# Side-chain swaps in an antibody against ribosomal protein bS20

The target is small ribosomal subunit protein bS20: MANHKSAKKMIKVIAKRTLINKMRKSKTRTAIRNLVDIIKSGDKENVVLAFRNAESNLHKCVNKGVIHRNTAARKISRLNAKVKALMTA

The starting binder is an antibody Fv: VH: QVQLVQSGAEVKKPGASVKVSCKASGYTFTFVVIHWVRQAPGQGLEWMGWINPYFGNTKYHQNFKDRVTMTRDTSISTAYMELSRLRSDDTAVYYCARNGPEGLSETALAYWGQGTTVTVSS VL: DIVMSQSPSSLSASVGDRVTITCKSSQSLYSSIFNRNLLAWYQQKPGKSPKLLIYWASNLESGVPDRFSGSGSGTDFTLTISSLQPEDFATYYCQQSLNLPTFGQGTKLEIK

Structure prediction before any mutation:
Amino acid sequence: MANHKSAKKMIKVIAKRTLINKMRKSKTRTAIRNLVDIIKSGDKENVVLAFRNAESNLHKCVNKGVIHRNTAARKISRLNAKVKALMTA
Amino acid sequence: QVQLVQSGAEVKKPGASVKVSCKASGYTFTFVVIHWVRQAPGQGLEWMGWINPYFGNTKYHQNFKDRVTMTRDTSISTAYMELSRLRSDDTAVYYCARNGPEGLSETALAYWGQGTTVTVSS
Amino acid sequence: DIVMSQSPSSLSASVGDRVTITCKSSQSLYSSIFNRNLLAWYQQKPGKSPKLLIYWASNLESGVPDRFSGSGSGTDFTLTISSLQPEDFATYYCQQSLNLPTFGQGTKLEIK
């Protein structure tokens, strides 16, 4: 009885953590898509704010173990290069 | 060394289109936008727009928005500017240009093509 | 568009003279991202492409003689040639890159 109830509780905890992490990934993808849309529109006024939002979401994913630090660093570096290309235009 | 080499002079009639090419070398073509600037005889410099070779997206000055198309071919590091429905006042030298190196003249047009003369006459 | 106004439209000076060209923008050119005024100066000789002289209002481009200097901030900018040489006969343009690039109308410098 206790081991069966403990196993059911652990299944619910794992499912909740999985959903939260899926939502973090989805929020990050949305922030990156918004940044890319702003870059493509040539919107210099909003691009830095959009970049900081995407960067913040990527760092949160790293801190929660959802993505590797090196993966986030590469993506941030590549997004920064695209922001700079717009800002210098 | 960075180079921008443009296609040769063109003579066109009113109503035609012209497509000028700009072949880039000496750097990674997709990393820096290409600007297009024109100059009518005896006149100043007029910015037309830019293309980002990475995404292929563009920004056009309002004066050209309905008639200009900027494209690129990343496989041959070449940018293109096409101006349609040509008028006699489109007679000008057309330049491609790119920004200078990061940390230095990165917000200025440090590298220019040699220019392409387009003459529009009846 | 940010309007760029140059003065004078033309001037004539002698070799050795100190020459000043001004450029005024319809709004401040200061960028907090670059911590710079995004103002450039170009020289153009007949039949040639423009040549970058000055970027960020006061930074000399590599290979440009140090008799050229730039100053100013915000909306008011100056290009100075400290000792005019015969090869400085040209038209000079200012240009902003804070927003969609725009050029001043040019200043034609003739040497007596």
């Amino acid at each position: 009885m206790a081991n069966h109830k403990s196993a059911k509780k652990m299944i619910k905890v794992i499912a909740k953590r999985t959903l939260i992490n899926k939502m973090r990934k989805s929020k990050t993808r949305t922030a990156i898509r918004n940044l890319v849309d702003i870059i493509k529109s040539g919107d210099k006024e909003n691009v830095v704010l959009a970049f900081r939002n995407a960067e913040s979401n990527l760092h949160k994913c790293v801190n929660k173990g959802v993505i590797h630090r090196n993966t986030a660093a590469r993506k941030i570096s590549r997004l920064n290069a695209k922001v700079k290309a717009l800002m210098t235009a | 060394q960075v180079q921008l080499v443009q296609s040769g002079a063109e003579v066109k009639k009113p109503g035609a289109s012209v497509k000028v090419s700009c072949k880039a070398s000496g750097y990674t073509f997709t990393f820096v936008v290409i600007h297009w600037v024109r100059q009518a005889p005896g006149q100043g410099l007029e910015w037309m727009g830019w293309i980002n070779p990475y995404f292929g997206n563009t920004k056009y000055h309002q004066n050209f928005k309905d008639r200009v198309t900027m494209t690129r071919d990343t496989s041959i590091s070449t940018a293109y500017m096409e101006l349609s429905r040509l008028r006699s006042d489109d007679t000008a030298v057309y330049y491609c240009a790119r920004n200078g190196p990061e940390g230095l003249s990165e917000t200025a047009l440090a590298y220019w093509g040699q220019g392409t003369t387009v003459t529009v006459s009846s | 568009d940010i309007v760029m106004s140059q003065s004078p439209s033309s001037l004539s000076a002698s070799v050795g003279d100190r020459v000043t060209i001004t450029c005024k923008s319809s709004q401040s050119l200061y960028s907090s991202i670059f911590n710079r005024n995004l103002l450039a100066w170009y020289q153009q000789k007949p039949g040639k492409s423009p040549k970058l002289l000055i970027y960020w209002a006061s930074n000399l481009e590599s290979g440009v003689p140090d008799r050229f200097s730039g100053s100013g901030s915000g909306t008011d900018f100056t290009l100075t040639i400290s000792s005019l040489q015969p090869e400085d006969f040209a038209t000079y343009y200012c240009q902003q890159s804070l927003n969609l690039p725009t050029f001043g109308q040019g200043t034609k410098l003739e040497i007596k």

Heavy-chain residues carry the prefix H:, light-chain residues carry L:, and target residues have no prefix. Numbering runs sequentially along each chain and follows no antibody scheme.

The site joins two stretches of the target. One runs from Val36 to Val48 and is helical on either side of a loop holding Gly42 and Lys44. The other is the helix from Asn80 to Thr88, followed by the terminal Ala89. Together they offer the antibody's binding loops, the CDRs, a mix of hydrophobic side chains, lysines and exposed backbone.

All structures and effects on binding here are a prediction model's plausible estimates, and none has been measured. Each step makes one swap in the baseline, the best design up to that point, and is compared with it.

1. What does H:N99A in CDR-H3 do to the starting design? Predicted affinity falls sharply. H:Asn99 hydrogen-bonds to the backbone of Thr88, and with alanine there the antibody cannot be placed reliably on the target. A methyl side chain can neither donate nor accept that bond and fills less space, which probably explains the loss. Asparagine stays.

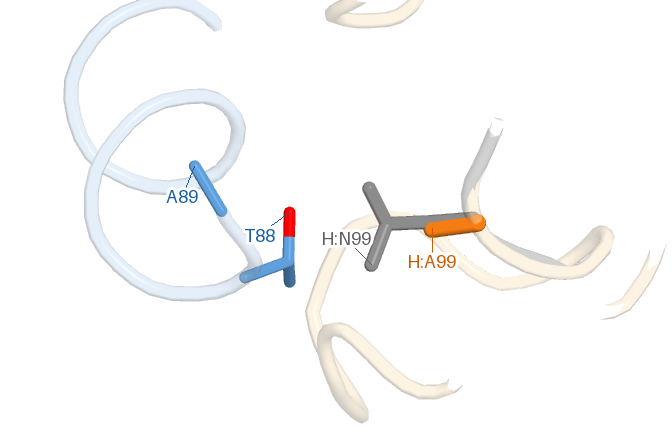
H:N99A is overlaid on the baseline pose near Thr88 and Ala89, with the old side chain gray, the new one orange and target residues blue. These views use one predicted model apiece and draw its polar contacts as dashes; the text goes by what most predictions agree on, which may be fewer bonds.

2. How does L:S97E in CDR-L3 fare? It ranks far lower and is dropped. L:Ser97 bonds to Lys44 through its own backbone, so one might expect glutamate to keep the bond and add a favorable charge. Instead, the modelled binding mode becomes uncertain. The contacts do not explain why, though the longer side chain may lack room.

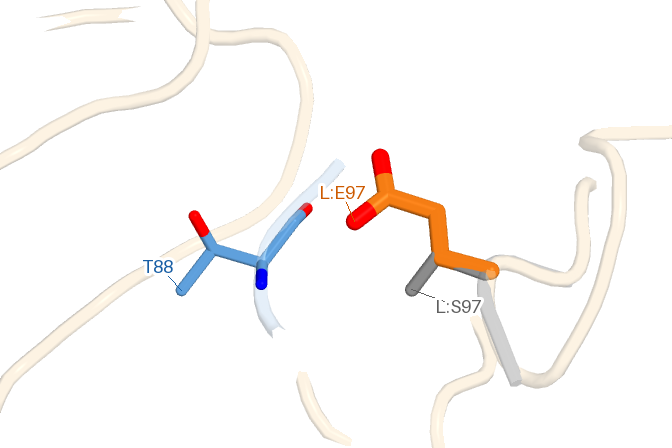
L:S97E is overlaid on the baseline pose, with Thr88 drawn.

3. What follows from H:F55Y in CDR-H2? A large fall in predicted affinity follows, so phenylalanine remains. Its ring lies against Val36, Ile39, Lys40 and Lys82, bridging both stretches of the site, whereas the tyrosine variant has no dependable placement. Tyrosine adds only a hydroxyl, which suggests that this patch has little tolerance for extra length or polarity.

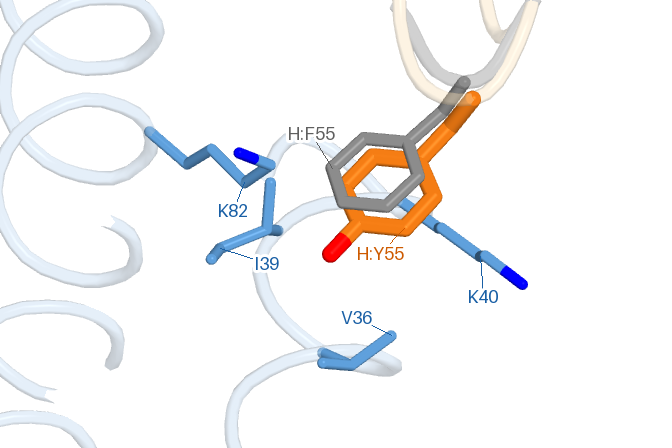
H:F55Y is shown with Val36, Ile39, Lys40 and Lys82.

4. Where does H:E106T in CDR-H3 rank? It ranks lower, though the fall is smaller than in the preceding steps. H:Glu106 rests against Thr88, and the variant's contacts are too uncertain to read. Threonine is shorter, uncharged and branched near the backbone, so it may lose reach or attraction to this lysine-rich surface. The baseline keeps glutamate.

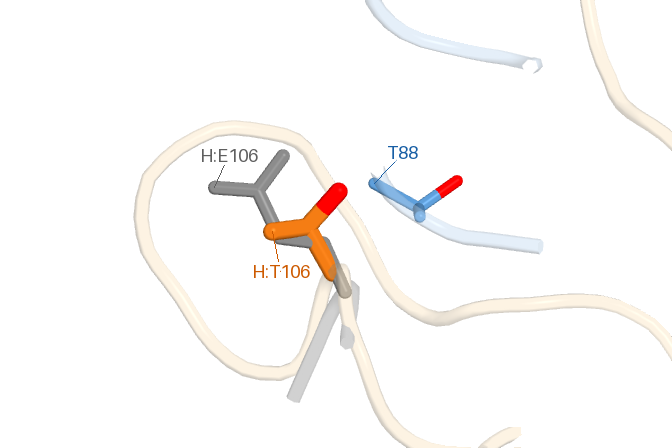
H:E106T is shown beside Thr88.

5. What is the effect of H:N57D in CDR-H2? Predicted affinity falls steeply, and the swap is discarded. H:Asn57 lies against Lys40 and hydrogen-bonds to its backbone, but no clear arrangement emerges with aspartate. The two residues are similar in shape, yet aspartate lacks the amide NH2. If the partner is a backbone carbonyl, the swap replaces a donor with a repelling charge.

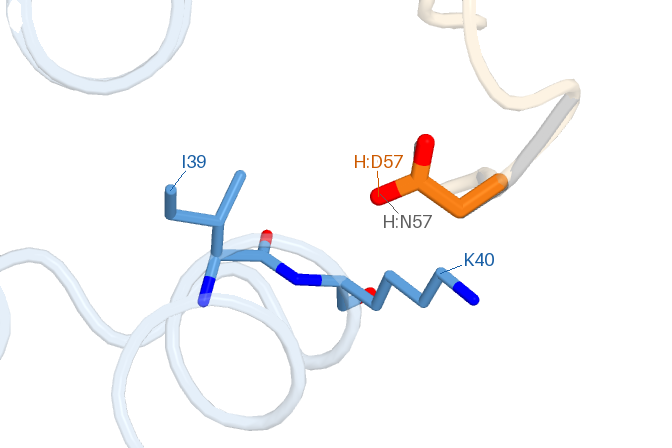
H:N57D is overlaid on the baseline pose near Ile39 and Lys40.

6. How does the design respond to H:F55E in CDR-H2? It ranks far below the baseline. The ring's contacts with Val36, Ile39, Lys40 and Lys82 give way to a poorly defined complex. Those lysines might seem to invite an acid, but a lysine also has a long hydrocarbon stem, and beside valine and isoleucine such stems probably form a greasy surface. Phenylalanine is retained.

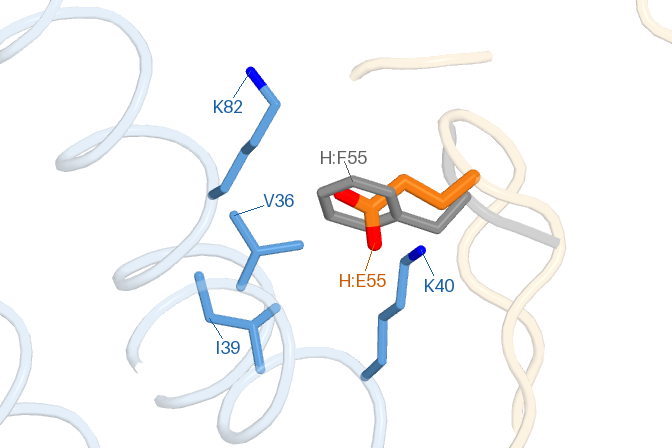
H:F55E is overlaid on the baseline pose among Val36, Ile39, Lys40 and Lys82.

7. What happens with H:Y54H in CDR-H2? Predicted affinity falls a long way, so tyrosine stays. H:Tyr54 leans on Lys82, while the histidine variant cannot be positioned with confidence. A broad aromatic ring suits both the stem and the charged tip of a lysine, and the smaller, more polar imidazole is likely a poorer partner.

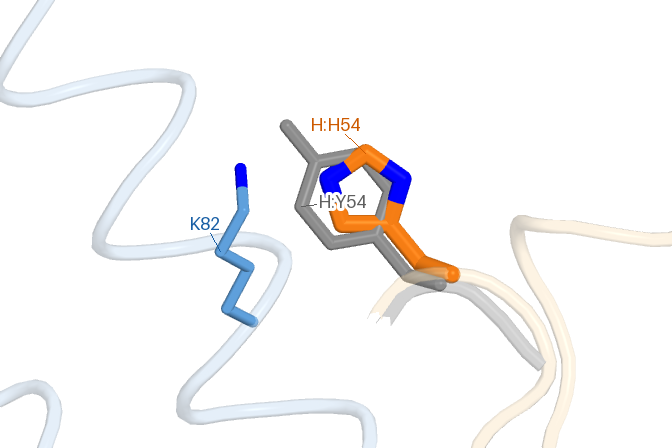
H:Y54H is overlaid on the baseline pose beside Lys82.

8. How does H:F31V in CDR-H1 compare? It ranks higher and becomes the baseline. Phenylalanine only grazes Ala85, and valine does the same, so direct contacts do not account for the gain. One possibility is that a bulky ring with little to do at the rim hinders the neighboring loops from settling against the target.

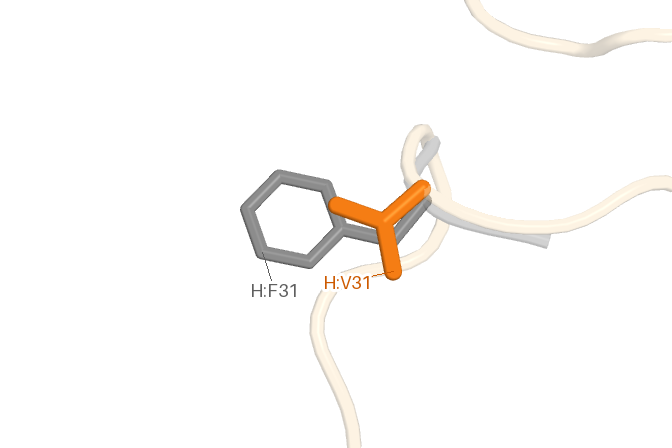
H:F31V is shown with no target residue close enough to be drawn.

9. With H:Val31 in place, what does H:W50I in CDR-H2 do? The variant ranks far lower and is set aside. H:Trp50 spans Gly42, Leu86 and Ala89, linking the target's loop to its C-terminal end, and with isoleucine the docking is unresolved. Hydrophobicity alone appears insufficient, since a compact branched chain cannot cover the area of a flat indole.

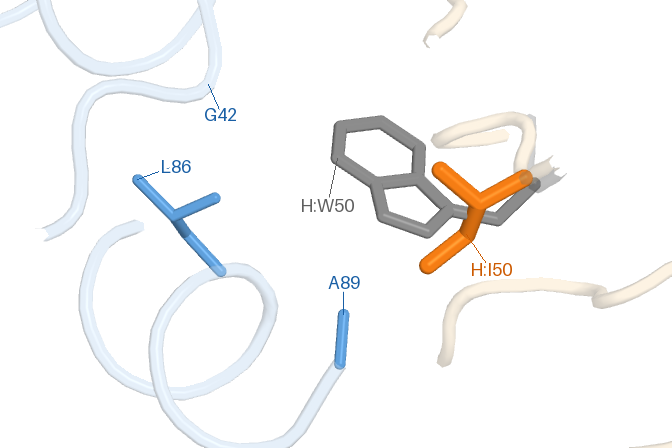
H:W50I is overlaid on the baseline pose near Gly42, Leu86 and Ala89.

10. What comes of H:F55Q in CDR-H2? Predicted affinity falls heavily, leaving the baseline as it is. No trustworthy interface replaces the ring's fit against Val36, Ile39, Lys40 and Lys82. Glutamine is neutral, so charge alone is unlikely to explain the glutamate result in step 6. Both swaps trade a flat nonpolar face for a flexible polar chain.

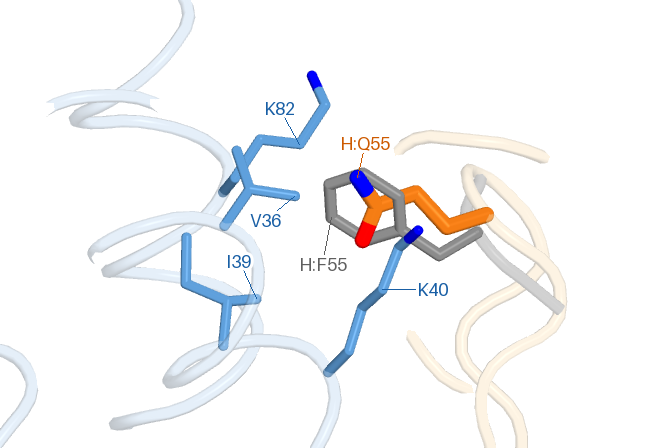
H:F55Q is overlaid on the baseline pose among Val36, Ile39, Lys40 and Lys82.

11. Where does H:Y54Q in CDR-H2 leave the design? It ranks much lower, and tyrosine is kept. The ring that meets Lys82 is gone, and the antibody's position becomes doubtful. Glutamine, like histidine, can form hydrogen bonds, yet neither stands in for tyrosine. Together the swaps point to the large aromatic face as the useful feature.

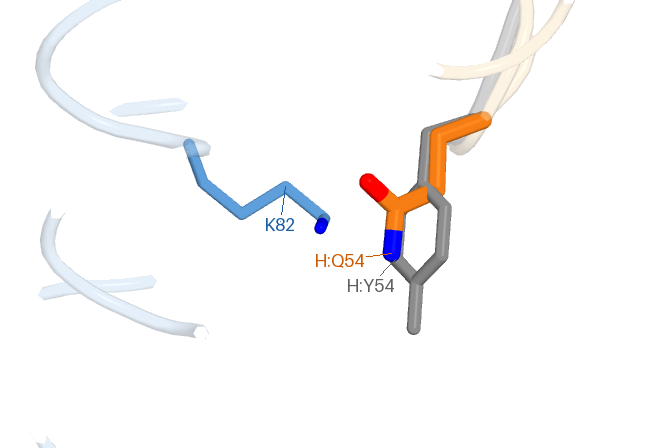
H:Y54Q is overlaid on the baseline pose beside Lys82.

12. What is the result of H:N52Y in CDR-H2? Predicted affinity rises, and the swap joins H:F31V in the baseline. H:Asn52 has no consistent contact with the target, whereas tyrosine reaches Ile39, Lys82 and Ala85. Nearby, H:Asn57 gains a hydrogen bond to the backbone of Ile39. The ring seems to fill unused space against both helices and may help seat the rest of the loop.

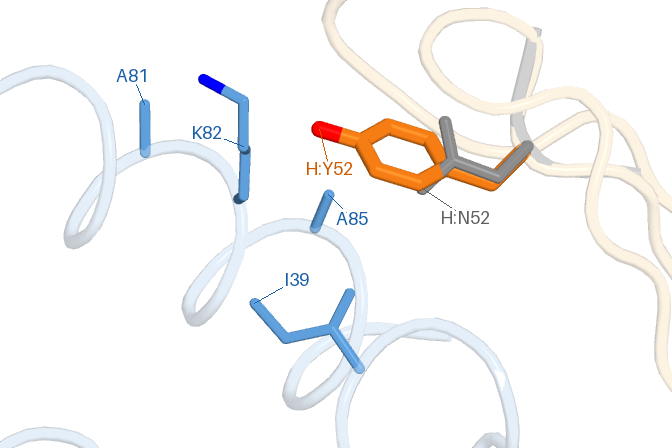
H:N52Y is shown with Ile39, Ala81, Lys82 and Ala85.

13. How does H:N99L in CDR-H3 perform? It ranks far beneath the baseline and is not kept. Leucine is close to asparagine in size but cannot make its hydrogen bond to the Thr88 backbone, and the modelled complex is unreliable. Read alongside alanine in step 1, this suggests that filling the space is not enough and that a polar group matters.

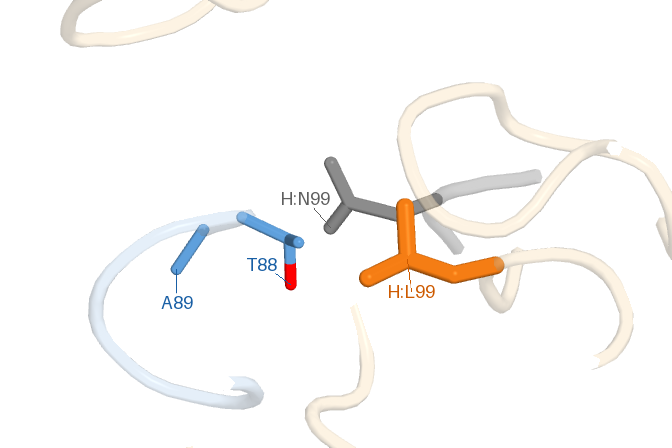
H:N99L is shown near Thr88 and Ala89.

14. What does H:F55L in CDR-H2 change? Predicted affinity falls sharply, so phenylalanine stays. Leucine is nonpolar, but the variant finds no convincing fit in place of the contacts with Val36, Ile39, Lys40 and Lys82. With tyrosine, glutamate and glutamine also ranking far lower, the patch appears to need both the shape of a ring and a nonpolar tip.

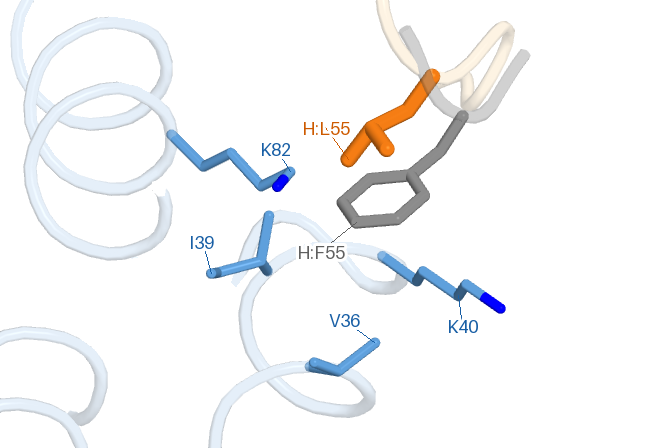
H:F55L is shown with Val36, Ile39, Lys40 and Lys82.

15. How does H:T107Y in CDR-H3 turn out? The design ranks far lower, and threonine remains. H:Thr107 sits against Thr88, while the tyrosine variant's placement is unclear. H:Asn99, H:Glu106 and L:Phe34 also gather around that target residue, so a large ring may crowd an already occupied corner.

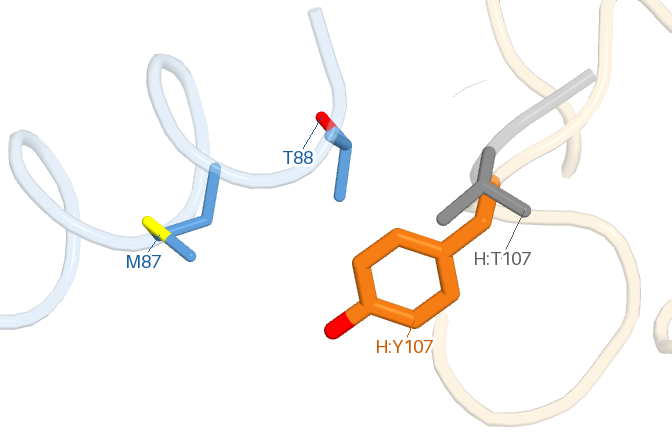
H:T107Y is shown near Met87 and Thr88.

16. What happens with L:I33Y in CDR-L1? It ranks higher and is carried forward. In the baseline it replaces, L:Ile33 touches only Met87, and tyrosine extends that contact to Val48 and Lys84. H:Glu106 also gains a salt bridge to Lys84, while H:Glu102 loses its close packing against that lysine. The wider coverage and the new charge pair may both contribute, but this step cannot separate them.

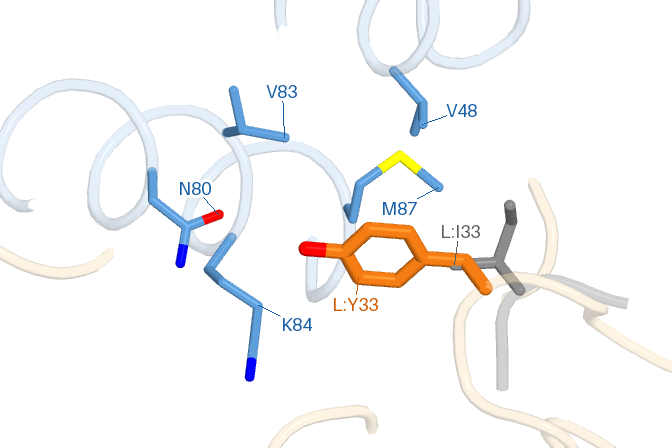
L:I33Y is shown with Val48, Asn80, Val83, Lys84 and Met87.

17. Where does H:N99H in CDR-H3 rank? It comes out about level, so the baseline keeps asparagine. In place of asparagine's bond to the Thr88 backbone, histidine both hydrogen-bonds to Thr88 and presses against it, while H:Thr107 loses its contact there. The contrast with alanine and leucine supports the inference that this position needs a hydrogen-bonding side chain.

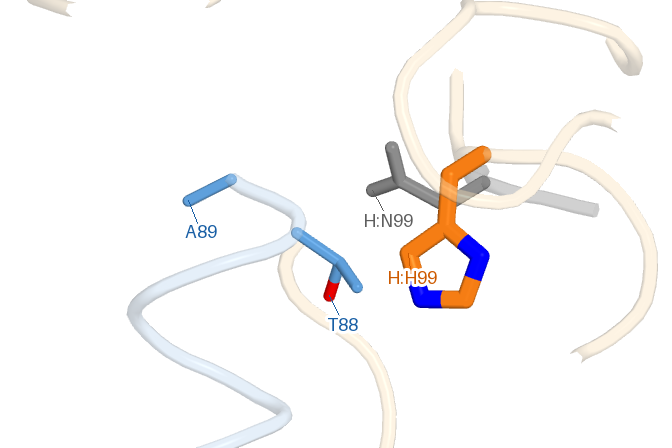
H:N99H is shown near Thr88 and Ala89.

The best design overall carries H:F31V, H:N52Y and L:I33Y: VH: QVQLVQSGAEVKKPGASVKVSCKASGYTFTVVVIHWVRQAPGQGLEWMGWIYPYFGNTKYHQNFKDRVTMTRDTSISTAYMELSRLRSDDTAVYYCARNGPEGLSETALAYWGQGTTVTVSS VL: DIVMSQSPSSLSASVGDRVTITCKSSQSLYSSYFNRNLLAWYQQKPGKSPKLLIYWASNLESGVPDRFSGSGSGTDFTLTISSLQPEDFATYYCQQSLNLPTFGQGTKLEIK

It ranks far higher than the starting design, and its interface is predicted with confidence.

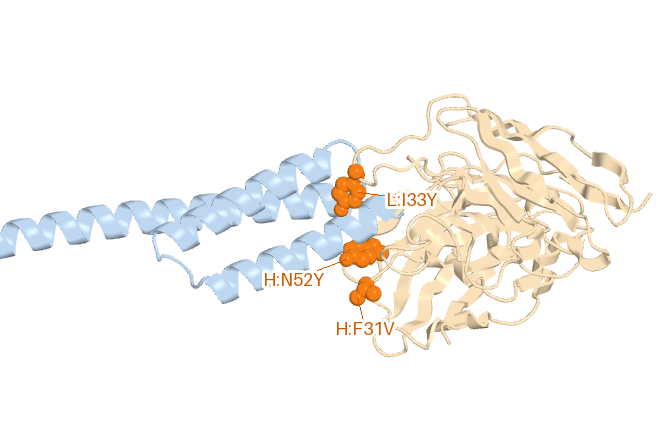
The whole final complex is shown with the target pale blue, the binder pale orange and the side chains that differ from the start as orange spheres.

Against this target, the predictions favor an aromatic CDR-H2 lying across both stretches of the site. H:Trp50 covers Gly42, Leu86 and Ala89, and H:Phe55 covers the patch around Val36 and Ile39. H:Tyr52 and H:Tyr54 meet Lys82, with H:Tyr52 also reaching Ala85. On the light chain, L:Tyr33 spans Val48, Lys84 and Met87. L:Phe34, H:Val33 and H:His35 contact the target's last few residues, but no swap tests them.

The predictions also favor neutral hydrogen-bonding side chains where the target exposes backbone: asparagine at H:57 for Ile39 and Lys40, and asparagine or histidine at H:99 for Thr88. Acidic side chains have their place at H:Glu102 and H:Glu106, both paired with Lys84 in the final model. Compact residues are preferred over the larger ones tried at H:31, H:107 and L:97.

The changes to avoid, by the same predictions, are shrinking or removing the rings at H:50, H:54 and H:55, adding a hydroxyl at H:55, making H:99 nonpolar, and shortening H:Glu106 to threonine. A nearby lysine is not enough reason to add an acid, as H:55, H:57 and L:97 show. Added bulk is favored where it can reach uncovered target surface, as at H:52 and L:33, and disfavored at H:107, where neighbors already surround Thr88.